Biochemist: Which surface does this nanobody cover on its target, an aldolase from Bacillaceae?

The target sequence is: MLVTKVTVKLHRGLQARNTALFVDKACSFTSDVILSKSGISSDGKKLMRVMDLNVKDGDEIMLMVNGCDEHVTFDTLKSFLLDE

The starting nanobody is: EVQLLESGGGEVQPGGSLRLSCAASGFTISKYHTSWYRQAPGKQREWVSTISDEGILFYAESVKGRFTISRDNAKNTLYLQMSSLRAEDTAVYYCAKIEMREFSDGVLYGYRRYWGQGTLVTVKP

The predicted pose of the binder on its target:
Amino acid sequence: MLVTKVTVKLHRGLQARNTALFVDKACSFTSDVILSKSGISSDGKKLMRVMDLNVKDGDEIMLMVNGCDEHVTFDTLKSFLLDE
Amino acid sequence: EVQLLESGGGEVQPGGSLRLSCAASGFTISKYHTSWYRQAPGKQREWVSTISDEGILFYAESVKGRFTISRDNAKNTLYLQMSSLRAEDTAVYYCAKIEMREFSDGVLYGYRRYWGQGTLVTVKP
């Protein structure tokens, strides 16, 4: 299990195309992916759930990843959220 | 000494409810990430839900909206309220203490898990 707070650095946050790209990346891994904003958690592999979090550029969110491939999953998704 | 004792398992009809309890000793439950896992016959142990040391709640998608994790800090006890139970929820349920360590970049990782003995939940057809 890997957990961190991430200050999102995506110009349009996790909305529209960025949400679709994030979810596609998350679905390519076997680990569970959870995003949390302001105490509200969502499955990072479900497009509508992630869109409903309304994550904006500059928002602080929590990323939790748990599974056998958690390290590569976590690094990939954290880098995406930080636009690296 | 860290000890975790699960209870509250049993047989239930589909659509039924159960509340699992995990009495913790040897540590303060509110200071750690604590979780529920389950293991169905012939399958690997799978994550169900976590409450963080800050009180943030996480659920696997398969149980979200049906299960609620909570804790009572005065009783040093973790709970899992299960509702709308289905046959696929049949498993041995385990409570876990997760010891977290911090990388130099502030990322937290679970480096050790302490397990209880488990409590059996059976959802009959």

Structural biologist: It covers the target's N-terminus, a face of its strands and a neighbouring helix. All structures and binding outcomes here are predictions, with no measurements behind them. Numbering is sequential along each chain, not by antibody convention.

Biochemist: The first trial puts V107M in the binder's CDR3. What happens?

Structural biologist: V107 rests against target F74. Predicted affinity falls, and the start remains the running best. The variant has no reliable placement, but methionine may be too long here.

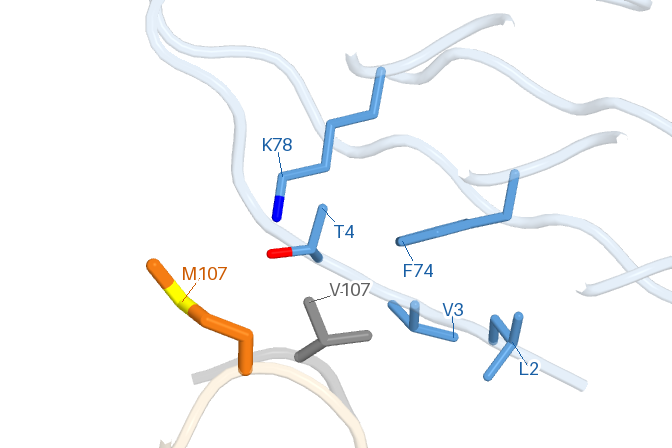
V107M laid onto the earlier pose near target F74, with the old side chain gray, the new orange and target residues blue. The close-ups each come from a single predicted structure, whose polar contacts are dashed; only those that persist from model to model count as bonds in the text.

Biochemist: And M100L, also in CDR3?

Structural biologist: M100 lies against target V3. Leucine comes out behind in the prediction. Its contacts are uncertain; perhaps the branched shape fits less well.

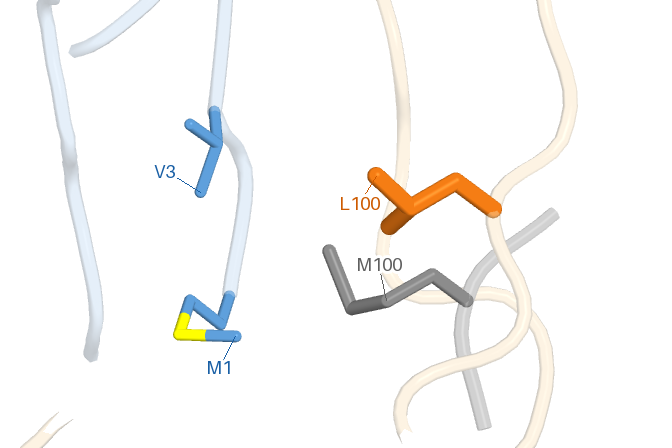
M100L beside target M1 and V3.

Biochemist: What about F58K in CDR2?

Structural biologist: F58 covers I34, M62 and M64 on the target's strands. Predicted binding is weaker. No dependable pose emerges, though a charge probably suits this nonpolar patch poorly.

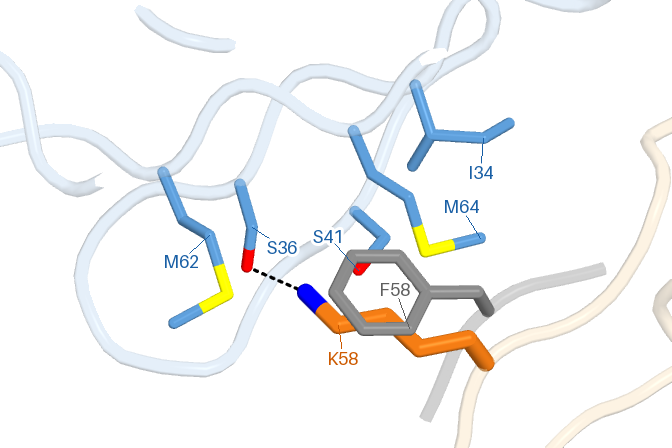
F58K with target I34, M62 and M64.

Biochemist: How does Y109W in CDR3 fare?

Structural biologist: Y109 only grazes target M1 and L2. Predicted affinity rises sharply, making this the running best. Tryptophan lies against target L2 and H71 and hydrogen-bonds to E70 and H71, so its larger ring seems to bridge strand and helix. Elsewhere, binder R113 gains a hydrogen bond to target N66, while binder E54 loses its salt bridge to target K5.

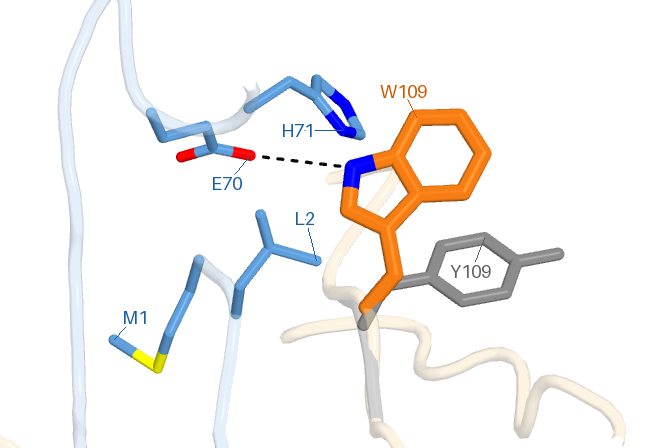
Y109W among target L2, E70 and H71.

Biochemist: With W109 in the binder, what does V107M do?

Structural biologist: Valine still meets target F74. The modelled interaction gets much weaker, with no trustworthy pose. Length may again be the difficulty.

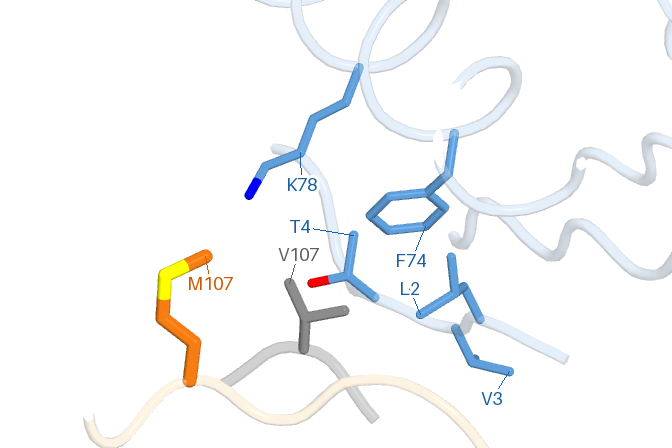
V107M overlaid on the earlier pose, near target F74 and K78.

Biochemist: What about F103I in CDR3?

Structural biologist: F103 just brushes target L2. Isoleucine comes out ahead in the prediction and is kept. It too hardly reaches L2, so local contacts don't explain the gain. The loop may settle differently: binder G106 gains a backbone hydrogen bond to target T4, while binder D105 loses its salt bridge to target K78. Binder E61 also meets target K46.

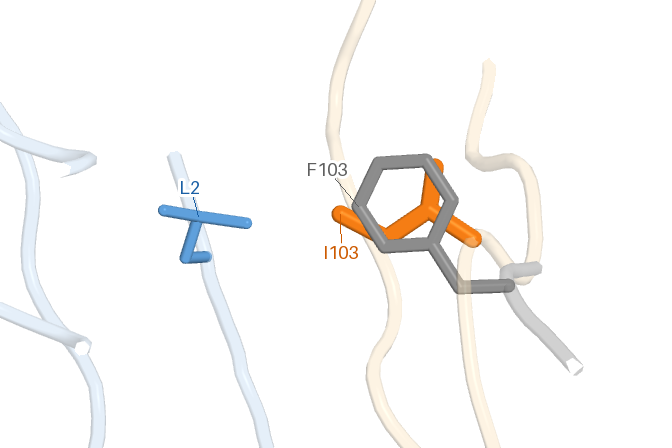
F103I beside target L2.

Biochemist: And the substitution F58M?

Structural biologist: The ring sits on target I34, M62 and M64. Predicted affinity falls steeply. The new contacts are unclear, but being nonpolar is apparently not enough.

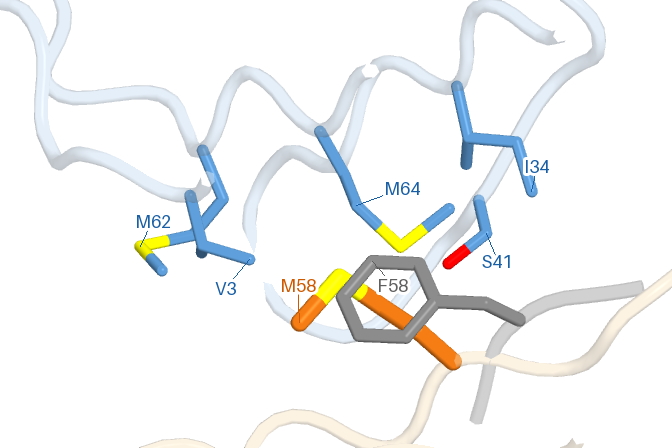
F58M with target I34, M62 and M64.

Biochemist: Suppose S35T in CDR1 comes with T50L and F58W in CDR2?

Structural biologist: S35 skims target M1, T50 rests on it, and F58 covers the nonpolar patch. Predicted binding is far weaker. The added bulk may crowd the interface, but there is no reliable pose, and no single substitution can be blamed.

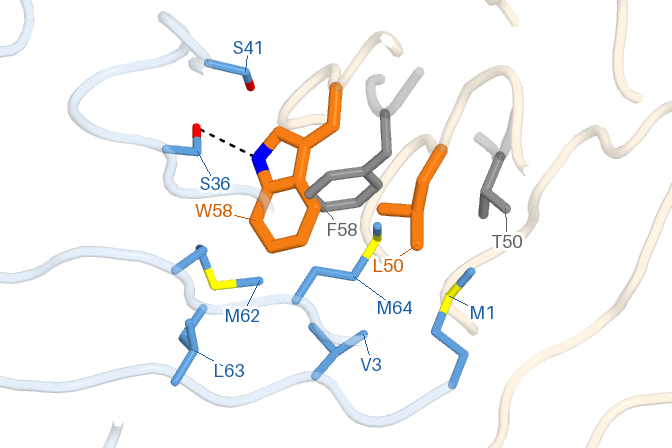
F58W and T50L near target M1, M62 and M64.

Biochemist: How about H33W in CDR1 with G110A and R113Y in CDR3?

Structural biologist: H33 lightly touches target M1 and V3, and R113 grazes target M1 and N66. G110 shares a backbone hydrogen bond with that same M1. The modelled interaction gets stronger, and all three join the running best.

W33 presses on target M1 and V3, A110 keeps the backbone bond and adds packing against M1, and Y113 hydrogen-bonds to M1's backbone. Binder Y37 gains a hydrogen bond to target N66, while binder I98 leaves M1. Enclosing the target's N-terminus probably helps, though the credit belongs to the set.

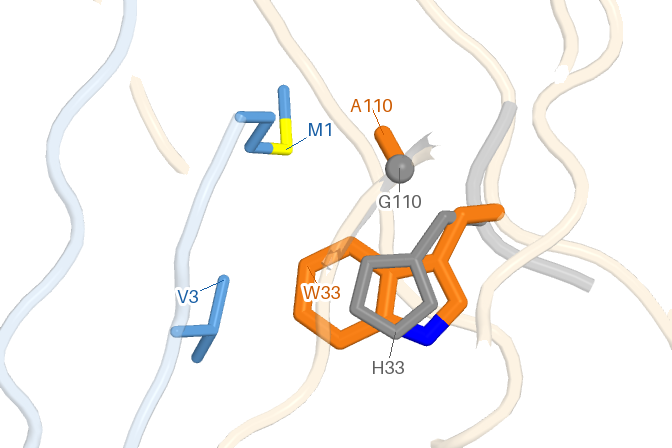
H33W and G110A beside target M1 and V3.

Biochemist: What do V107I, W109K and A110G do together?

Structural biologist: V107 contacts target F74, W109 spans target L2, E70 and H71, and A110 holds target M1. The variant comes out far behind in the prediction. I107 merely brushes target K78, K109 retains only target L2, and G110 has no stable contact. Together they seem to loosen CDR3's hold.

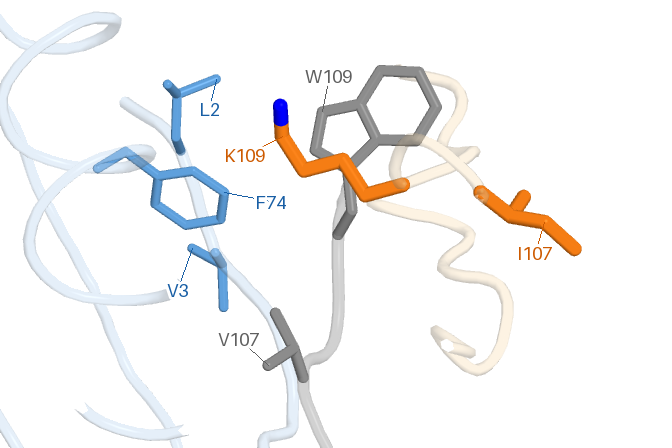
W109K and V107I near target L2 and F74, with the old binder laid onto the new pose.

Biochemist: And W33Y, W109M and A110F?

Structural biologist: W33 lies on target M1 and V3, W109 bridges strand and helix, and A110 holds target M1. Predicted affinity falls a long way. Y33 only skims target V3 and M62, and M109 keeps just target L2, although F110 preserves both interactions with M1. Among other shifts, binder Y37 loses its bond to target N66. Losing both tryptophans plausibly costs packing, but their effects aren't isolated.

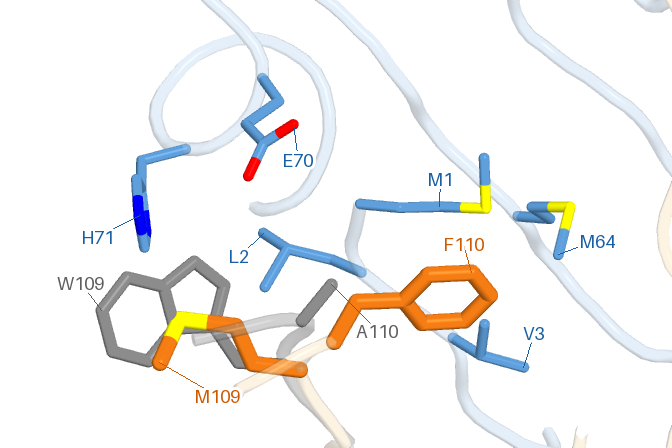
W109M and A110F among target M1, L2, E70 and H71.

Biochemist: What happens with M100D?

Structural biologist: In the running best, M100 scarcely reaches target V3. Predicted binding is much weaker, and the binder cannot be placed confidently. So light a contact hardly explains that; aspartate might disturb the loop or put charge in nonpolar surroundings.

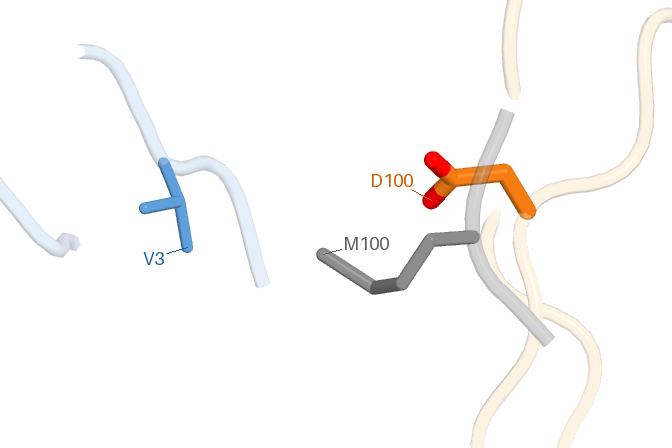
M100D overlaid on the earlier pose, near target V3.

Biochemist: And V107W?

Structural biologist: Valine sits against target F74. With tryptophan, the modelled interaction gets far weaker. It reaches target T4, F74 and K78, but binder W109 loses its hydrogen bond to target E70 and its packing on H71. Extra bulk here seems to dislodge a more valuable neighbour.

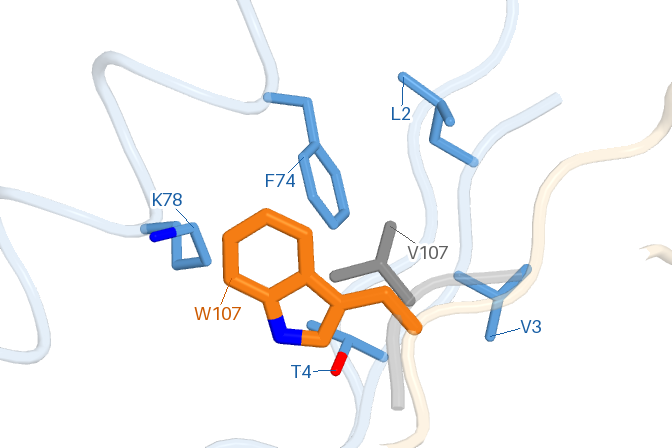
V107W with target T4, F74 and K78.

Biochemist: How does A110I fare?

Structural biologist: Alanine nestles against target M1, their backbones hydrogen-bonded. Predicted affinity falls sharply. Isoleucine still touches M1, but the backbone bond is gone. Binder W33 and T50 also lose M1, and binder Y37 loses target N66. The larger, branched side chain probably forces a shift that new contacts, including binder E54's salt bridge to target K5, cannot offset.

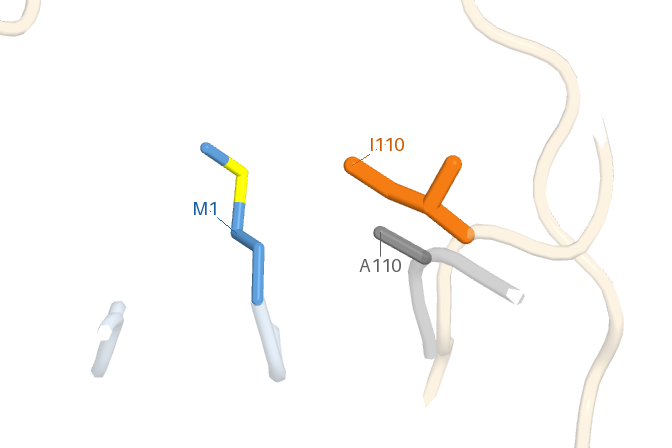
A110I beside target M1.

Biochemist: What about L57T in CDR2?

Structural biologist: L57 makes only glancing contact with target S41. Predicted binding is essentially unchanged, and leucine stays. Threonine touches S41 just as lightly, suggesting this side chain matters little.

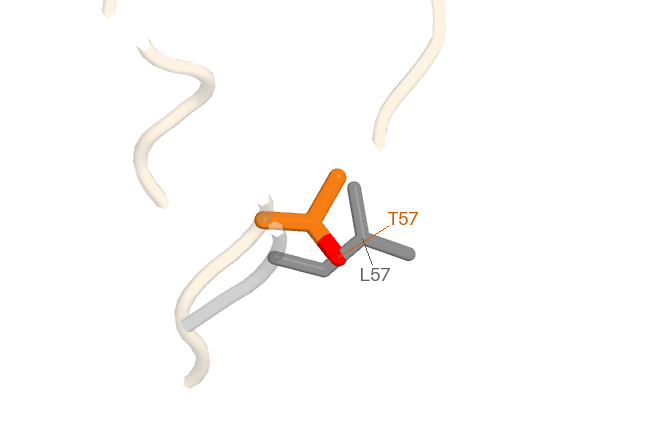
L57T, with no target residue close enough to draw.

Biochemist: And W109T?

Structural biologist: Tryptophan engages target L2, E70 and H71. Threonine comes out behind in the prediction. It hydrogen-bonds to target M1's backbone, while binder Y113 loses its own bond there. It is presumably too short to reach the helix.

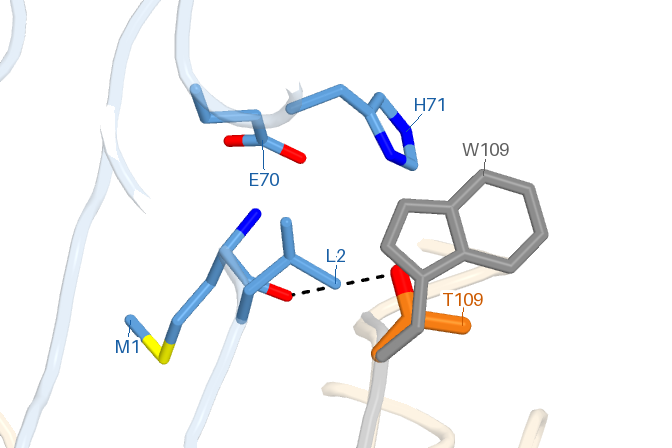
W109T among target M1, L2, E70 and H71.

Biochemist: What does F58S do?

Structural biologist: F58 spans target I34, M62 and M64. The modelled interaction gets weaker. Serine keeps only I34, probably leaving the methionines poorly covered. Other shifts include binder T50 leaving target M1 and binder W109 leaving target H71.

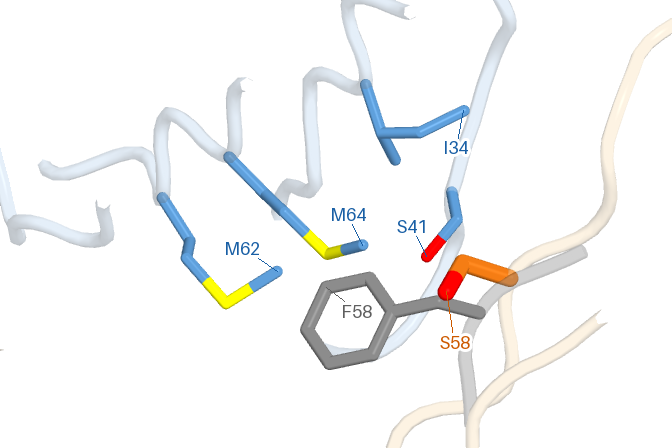
F58S with target I34, M62 and M64.

Biochemist: And F58L?

Structural biologist: The ring starts on that same patch. Predicted affinity holds about level, and phenylalanine stays. Leucine keeps target M62 and M64 but not I34, and binder T50 loses target M1. Covering the methionines with a suitable nonpolar shape may be sufficient.

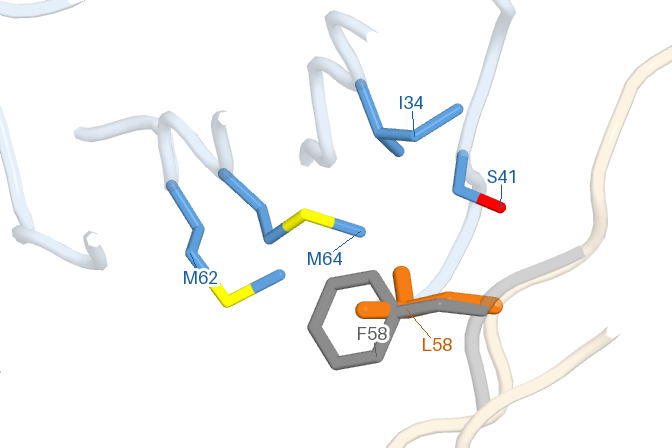
F58L near target I34, M62 and M64.

Biochemist: Which design is best overall?

Structural biologist: The one carrying H33W, F103I, Y109W, G110A and R113Y. Its predicted binding is far stronger than the start's, and its interface is confidently modelled.

Its sequence is: EVQLLESGGGEVQPGGSLRLSCAASGFTISKYWTSWYRQAPGKQREWVSTISDEGILFYAESVKGRFTISRDNAKNTLYLQMSSLRAEDTAVYYCAKIEMREISDGVLWAYRYYWGQGTLVTVKP

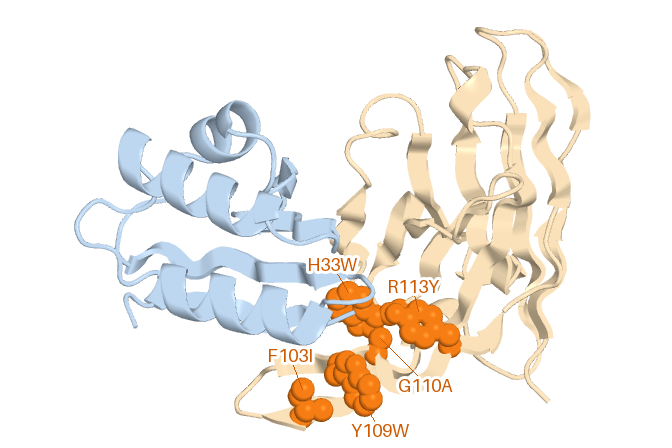
The whole final complex, target pale blue and binder pale orange, with side chains that differ from the start as orange spheres.

Biochemist: So what does this target want from a binder?

Structural biologist: The predictions favor a CDR3 that pairs with the target's N-terminal backbone, binder L108 with target V3 and binder A110 with target M1. Along that loop they favor compact valine at 107 against target F74, tryptophan at 109 reaching target L2, E70 and H71, and a small side chain at 110. Binder W33, A110 and Y113 are favored as a group around target M1, as are methionine at 100 and isoleucine at 103, for less clear reasons. In CDR2, position 58 does best with phenylalanine or leucine over target M62 and M64.

They argue against extra bulk at binder positions 107 and 110, giving up tryptophan at 109, leucine or aspartate at 100, and lysine, serine or methionine at 58.